The target is bacterial phosphoheptose isomerase 1.

Target sequence: MKNFLKEYADKESQLITNLSATEFQKAIDILNDAYKKGKQIFIVGNGGSASTANHFVCDLGKNGVQKKGQRRFRIISLSDNTEKITAFGNDVAFEEIFSEQLENLMNDGDVLIVLSASGNSPNLIKACEFAEKKNAKIIGLTGFDGGKVMNFAHSNLIVQAESYEQIEDVHLMILHMIVSYYKVYPNVLTD

Starting nanobody, numbered sequentially along the chain: QVQLVESGGGSVQAGGSLRLSCAASGSLSSFRRVAWFRQAPGKGREGVAVIIQQTFYADAVKGRFTISQDNAKNTLYLQMNSLKPEDTAMYYCAAATKGGGGSIFGSEGSYDYWGQGTQVTVSS

Backbone model:
Amino acid sequence: MKNFLKEYADKESQLITNLSATEFQKAIDILNDAYKKGKQIFIVGNGGSASTANHFVCDLGKNGVQKKGQRRFRIISLSDNTEKITAFGNDVAFEEIFSEQLENLMNDGDVLIVLSASGNSPNLIKACEFAEKKNAKIIGLTGFDGGKVMNFAHSNLIVQAESYEQIEDVHLMILHMIVSYYKVYPNVLTD
Amino acid sequence: QVQLVESGGGSVQAGGSLRLSCAASGSLSSFRRVAWFRQAPGKGREGVAVIIQQTFYADAVKGRFTISQDNAKNTLYLQMNSLKPEDTAMYYCAAATKGGGGSIFGSEGSYDYWGQGTQVTVSS
């Protein structure tokens, strides 16, 4: 048991340490530009990554801008409305559950954040295809080899591992790092 | 199209070292994945080391092999230390413009370009 906990922790520490500072900076630049231009930011994920998407909406939307009177990020999850998910899944196709919601909401130049350990889920690829037609910027948080999401994303935060649990741990840490970044450097949004 | 040419193979005694090179005819930095694979007689090709955003190694070679990339020279390297007879194989350089393999190395078919290989033979 002690060796299992240590091996888990050591691998996780390496995954965090190995995150690309260049790709993290690209993600920040995309979010800064979206904020300054008043663009919407959509975030999507399946399963546990749906929960992570919904969590980030609260973290960025409430805490990403803390100065009183300053406008906040326009961040929206497409993983939080059971009614839309089941209706599009039943009446259109499960692979369309996010892209159909984007059709209602996404404007040209908006942002899509995709959370996918494999990077290959069809409903996320359909969302990427739709966002591309809208000239949206795409931020991908993935694992393994980056998956098909890597081929669409303008920022690729790839957790190069094959453990879904550790990939998803690091995805949440990345999203917390983004919120922490804005708490430490709030002026990047106004400069 | 890009051509990949391996060199640096040869025969060595167990415990020895070799450095493999893979010269690319085009810009190596344009690929999203660059890797070394190997194939022992009668076996399929297996991943040895890959660069995507970071390096990743097969368990059998961790701590002994180092993959690196020199974009100025368009060359991929594999430094092989503490060689074992089990490392005897044909070594191949591979490059891909896309992800989507479902694993860190990806399938053999997920790579766009392959070298012709260089033989490494490790004697007891």

Every structure and binding outcome here comes from computation, with no experimental measurement behind it.

## Trial 1: position 54

With Q to Y at position 54, in CDR2, predicted recognition of the target improves. Q54 lies against target N18 and Q160 and hydrogen-bonds to the N18 backbone. Tyrosine keeps the packing and its own backbone bond to Q160, while the side-chain bond moves to the Q160 backbone. A broad ring with a polar tip probably suits this surface. The variant becomes the parent.

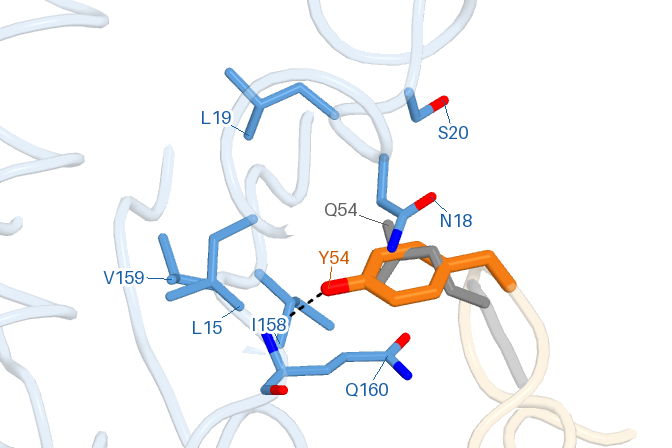
Q to Y at position 54 near target N18 and Q160, with the old side chain gray, the new one orange and target residues blue. Here and below, any dashes link polar atoms that lie close in one sampled model; the text goes by what most predictions agree on, which may be fewer bonds.

## Trial 2: position 98

With K to R at position 98, in CDR3, the binder is expected to track the parent closely. Both long, positive side chains rest on target N151, and arginine's extra hydrogen-bonding groups find no partner. The parent keeps K98.

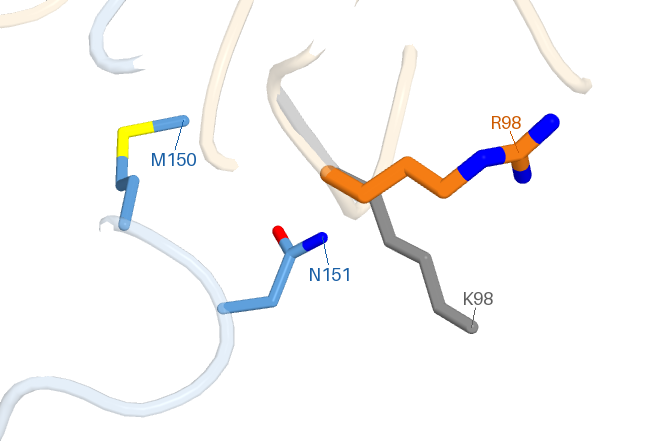
K to R at position 98, beside target M150 and N151.

## Trial 3: position 99

Swapping G to P at position 99 makes the modelled binder hold less tightly. Proline touches target G147 but loses glycine's backbone hydrogen bond to N151. Binder R32 gains a bond to N151, yet K98 leaves that residue and G101 loses its bond to target D145. Proline's constrained backbone may distort CDR3, and the swap is dropped.

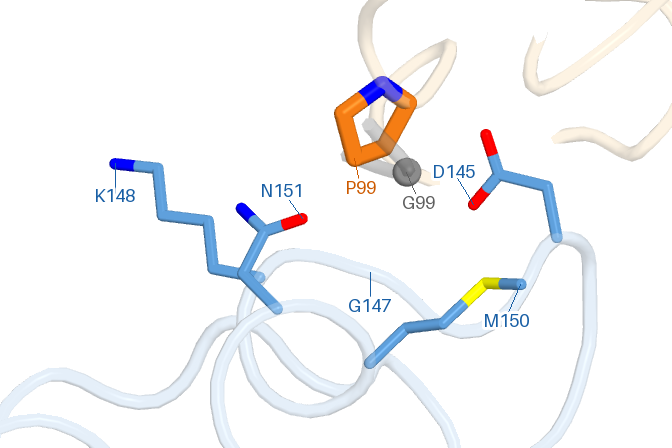
G to P at position 99, with target D145, G147 and N151.

## Trial 4: positions 52 and 102

For I to L at position 52 with G to N at position 102, the computed verdict is a large loss. In CDR2, leucine keeps isoleucine's packing on target D145 and Q160 and adds I158. In CDR3, position 102 only grazes the target either way. These contacts do not explain the loss, and neither swap is kept.

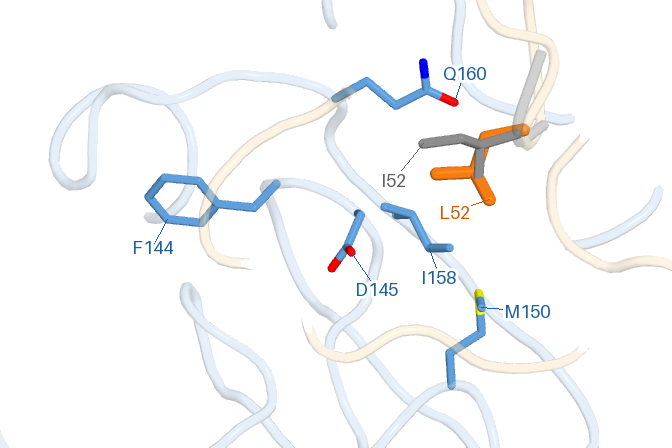
I to L at position 52, among target D145, I158 and Q160.

## Trial 5: position 104

With I to Q at position 104, predicted recognition is far poorer. The parent's I104, in CDR3, nestles against target F144, Q160, A161 and E162, its backbone bonded to E162. The variant cannot be placed reliably, perhaps because a polar amide is a poor substitute for hydrocarbon beside F144. I104 stays.

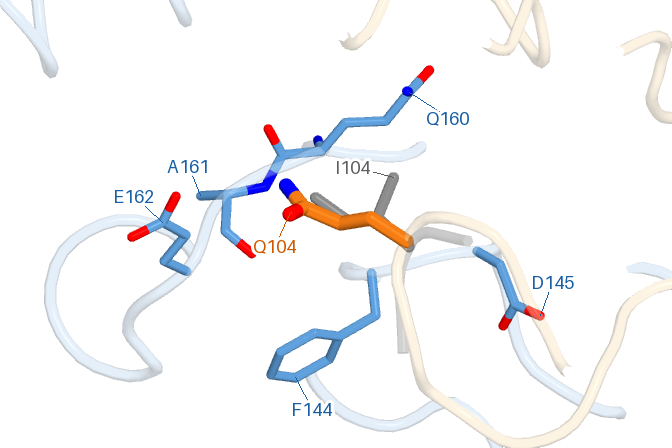
I to Q at position 104, near target F144, Q160, A161 and E162.

## Trial 6: position 52

With I to L at position 52 alone, the binder is expected to fall far below the parent. Leucine reaches target M150 and I158 as well as D145 and Q160, but binder I104 loses F144. Moving the side-chain branch outward may disturb the neighbouring packing, so touching more residues need not mean a better fit. The swap is discarded, and could by itself account for trial 4.

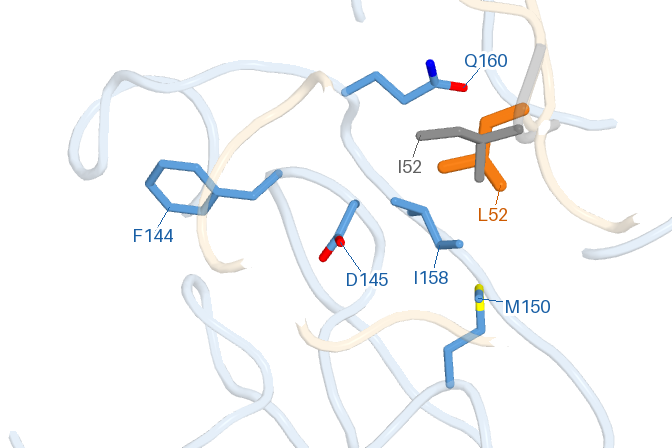
I to L at position 52, with target F144, D145, M150, I158 and Q160.

## Trial 7: positions 99 and 100

Together, G to F at position 99 and G to H at position 100 tighten predicted binding. F99 keeps the backbone bond to target N151 and lays its ring against M150, N151 and I158. H100 gives up glycine's bond to target D145, but binder G102 gains a backbone-to-backbone bond there. Binder R32 and K98 lose their packing on M150 and N151, respectively. Covering hydrophobic M150 and I158 is a plausible benefit, though the swaps are not tested separately. Both enter the parent.

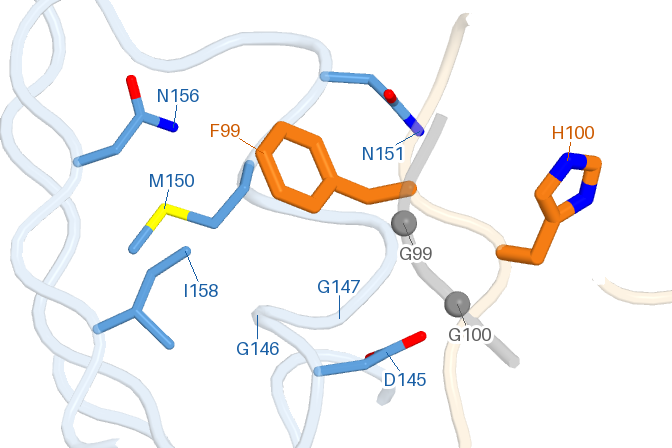
G to F at position 99 and G to H at position 100, near target D145, M150, N151 and I158.

## Trial 8: position 52

For I to K at position 52, the computed verdict is a heavy loss. No dependable pose replaces isoleucine's packing on target D145 and Q160. Lysine might seem a natural partner for the aspartate, but binder R33 already forms that salt bridge, and as with leucine, shape may be what matters. I52 remains.

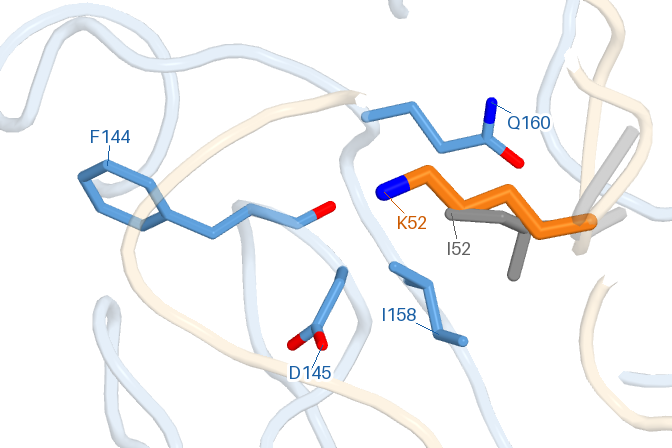
I to K at position 52, overlaid on the parent's pose beside target D145 and Q160.

## Trial 9: positions 56 and 102

With F to L at position 56 and G to Y at position 102, modelled recognition is much poorer, and the pose is uncertain. In the parent, F56 of CDR2 only brushes target Q160, while G102 bonds to the D145 backbone. A bulky ring could crowd that close approach, but either swap may be responsible. Both are dropped.

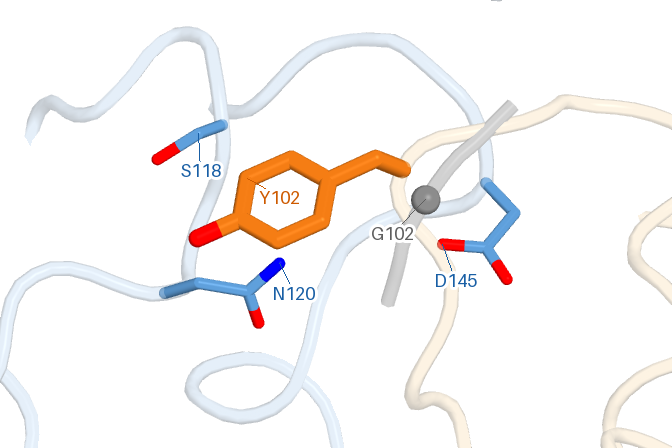
G to Y at position 102, near target S118, N120 and D145.

## Trial 10: positions 101 and 102

Carrying G to Y at position 101 and G to T at position 102, the binder is expected to underperform the parent badly. Both glycines bond to target D145 through their backbones. Y101 makes its own bond to D145, another to N151, and packs on G147 and K148, but T102 has no stable contact. The binder shifts: its Q53 and Y54 reach target E23 and S20, while R33 and I52 leave D145, breaking the salt bridge. The new contacts apparently cannot repay that, so the glycines stay.

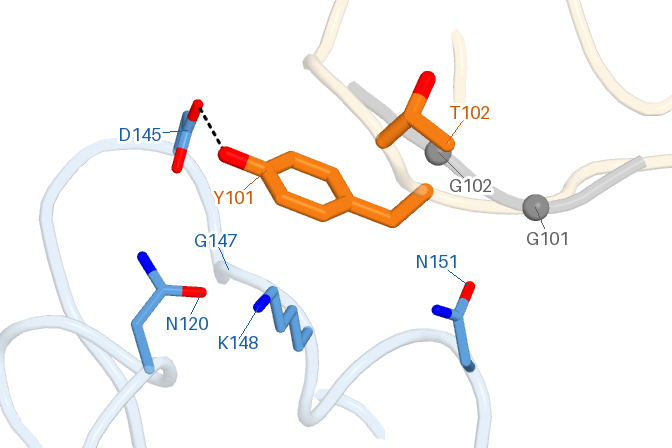
G to Y at position 101 and G to T at position 102 near target D145, G147, K148 and N151, with the parent overlaid on the new pose.

## Trial 11: positions 99 and 101

Combining F to L at position 99 with G to A at position 101 greatly loosens the predicted hold. Both positions keep their backbone bonds, but leucine packs only on target M150, no longer on N151 or I158. Binder K98 regains N151, while G102 loses its backbone pairing with D145. The smaller side chain at 99, the added methyl at 101, or both may be to blame. The parent is unchanged.

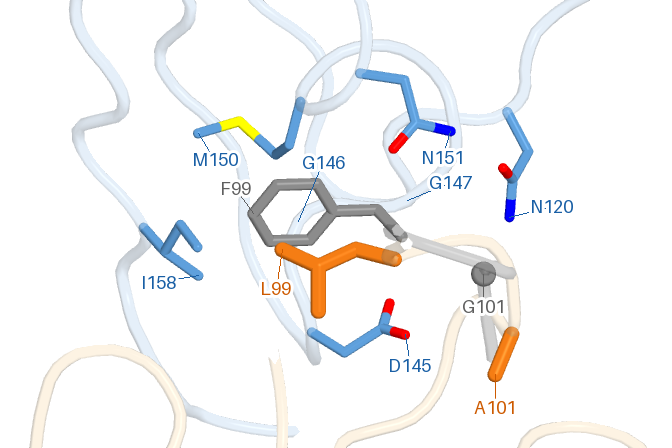
F to L at position 99 and G to A at position 101, with target D145, M150, N151 and I158.

## Trial 12: position 98

For K to R at position 98 in the current parent, the computed verdict is neutral. Lysine now only skims target N151, and arginine restores the packing without evident benefit, suggesting a peripheral contact. K98 is retained.

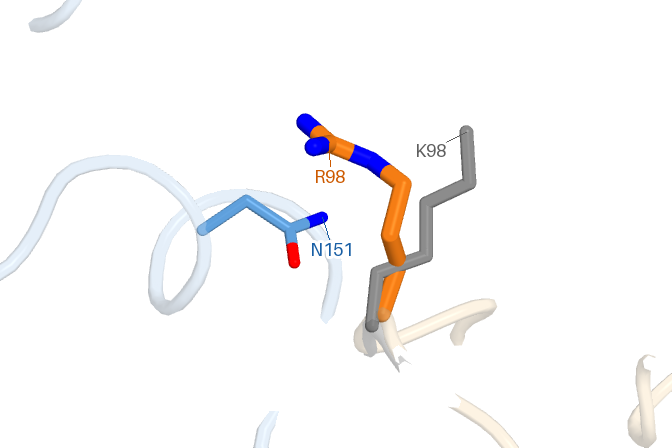
K to R at position 98, beside target N151.

## Trial 13: positions 54 and 104

With Y to S at position 54 and I to W at position 104, predicted recognition falls sharply, leaving no trustworthy pose. Serine removes the ring lying on target N18 and Q160, while tryptophan may be too large for the site between F144 and E162. Their effects cannot be separated, and neither is kept.

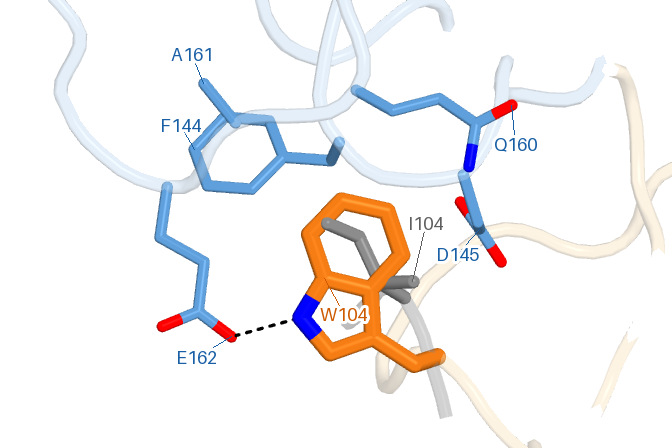
I to W at position 104, among target F144, Q160, A161 and E162.

## Trial 14: position 101

With G to L at position 101, the binder is expected to trail far behind the parent, and its placement is unresolved. G101 offers its backbone to target D145. Along with the alanine and tyrosine variants, this suggests that the loop needs glycine's small size or flexibility here. G101 stays.

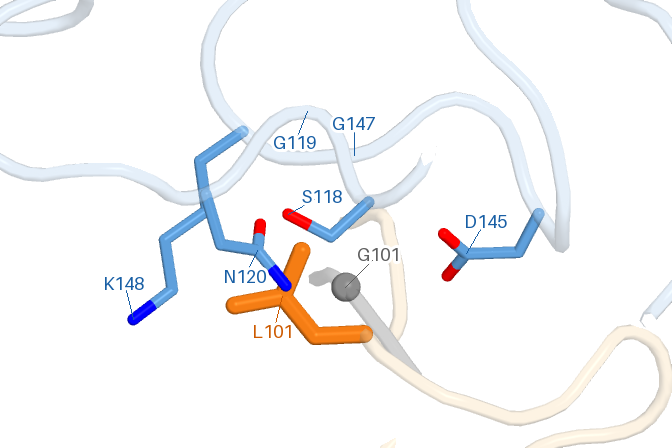
G to L at position 101, overlaid on the parent's pose near target D145, G147 and K148.

## Trial 15: position 104

Swapping I to K at position 104 makes modelled binding much weaker, with no settled pose. Although acidic target E162 is close, the parent bonds to it through the backbone, and a charged side chain probably cannot replace isoleucine's packing on F144 and A161. The swap is dropped.

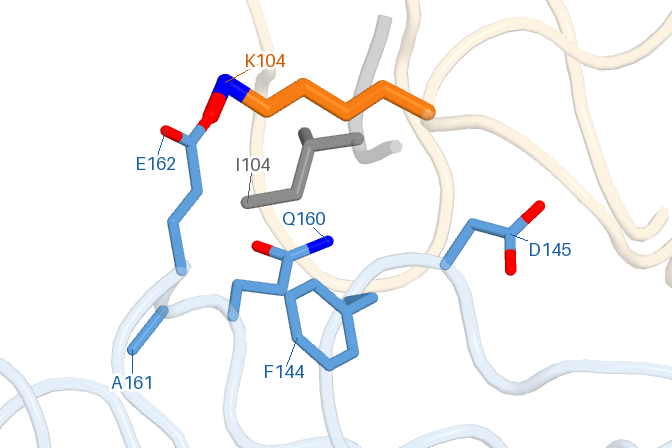
I to K at position 104, beside target F144, A161 and E162.

## Trial 16: position 104

For I to G at position 104, the computed verdict is a large loss, without a convincing pose. Glycine could in principle still bond to target E162, but has no side chain to cover F144, Q160 and A161. The site seems to need hydrophobic bulk of the right size, and I104 remains.

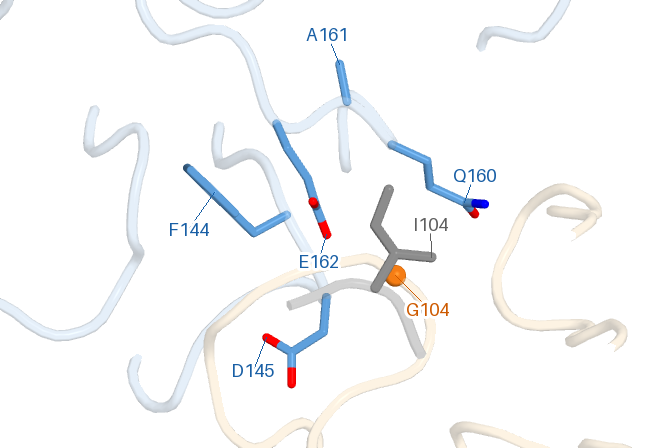
G in place of I at position 104, overlaid on the parent's pose near target F144, Q160 and E162.

## Trial 17: positions 53 and 101

With Q to M at position 53 and G to Y at position 101, predicted recognition is far poorer and the pose indeterminate. Q53, in CDR2, hydrogen-bonds to the backbone of target strand residues N156 and I158, which methionine cannot mimic. But the variant also loses the glycine facing D145, so the cause is ambiguous. Neither swap is kept.

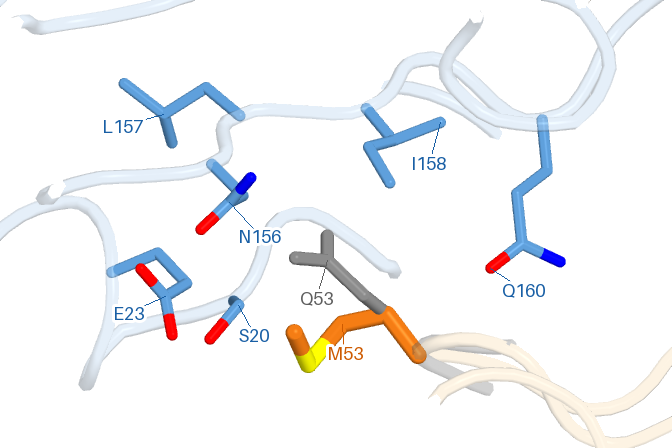
Q to M at position 53, overlaid on the parent's pose beside target N156, I158 and Q160.

## Trial 18: positions 56 and 103

With F to M at position 56 and S to K at position 103, the binder is expected to outbind the parent. Both old residues only graze the target. Flexible M56 now packs on target Q160, and K103 lies against E162, where opposite charges may help although no salt bridge appears. Binder F99 adds target G146, while Y54 loses its bond to the Q160 backbone. Both swaps are kept, with their separate contributions unknown.

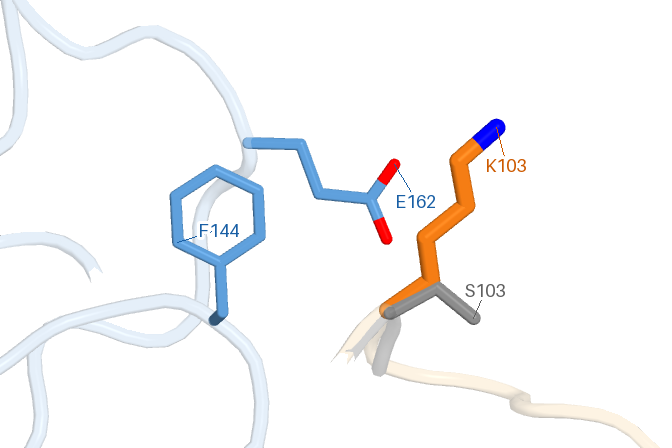
S to K at position 103, near target F144 and E162.

## The resulting design

The best design carries Y54, M56, F99, H100 and K103. Its interface is confidently modelled, and it is predicted to bind far better than the starting nanobody.

Final sequence: QVQLVESGGGSVQAGGSLRLSCAASGSLSSFRRVAWFRQAPGKGREGVAVIIQYTMYADAVKGRFTISQDNAKNTLYLQMNSLKPEDTAMYYCAAATKFHGGKIFGSEGSYDYWGQGTQVTVSS

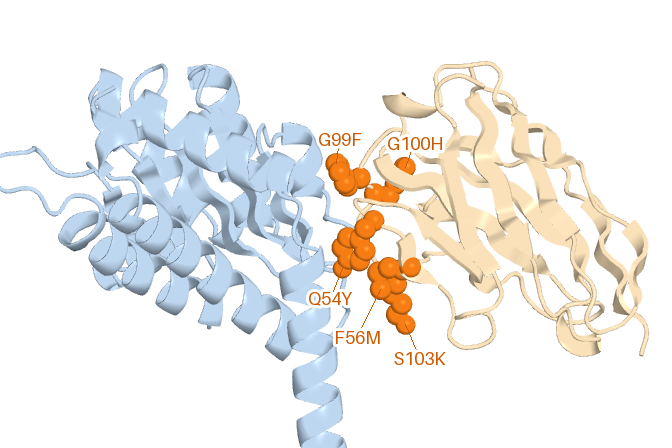
The final complex, with the target pale blue, the binder pale orange and side chains that differ from the start as orange spheres.

## What this target wants

The predictions favor a binder organized around target D145 and Q160. At D145, keep the binder's R33 salt bridge, the packing of I52, and glycines at 101 and 102 for close backbone bonds, although 102 is never varied alone. Binder I104 supplies compact hydrophobic bulk against target F144 and Q160 to E162, and Q53 offers an amide to the target strand at N156 and I158.

Around that core, the models favor tyrosine at 54 over target N18 and Q160. With the caution that they arrive in paired swaps, they also favor phenylalanine at 99 over M150 and I158, methionine at 56 against Q160, and lysine at 103 beside E162. Position 98 accepts lysine or arginine.

The predictions argue against proline at 99, added side chains at 101 and 102, leucine or lysine at 52, and polar, charged or absent side chains at 104.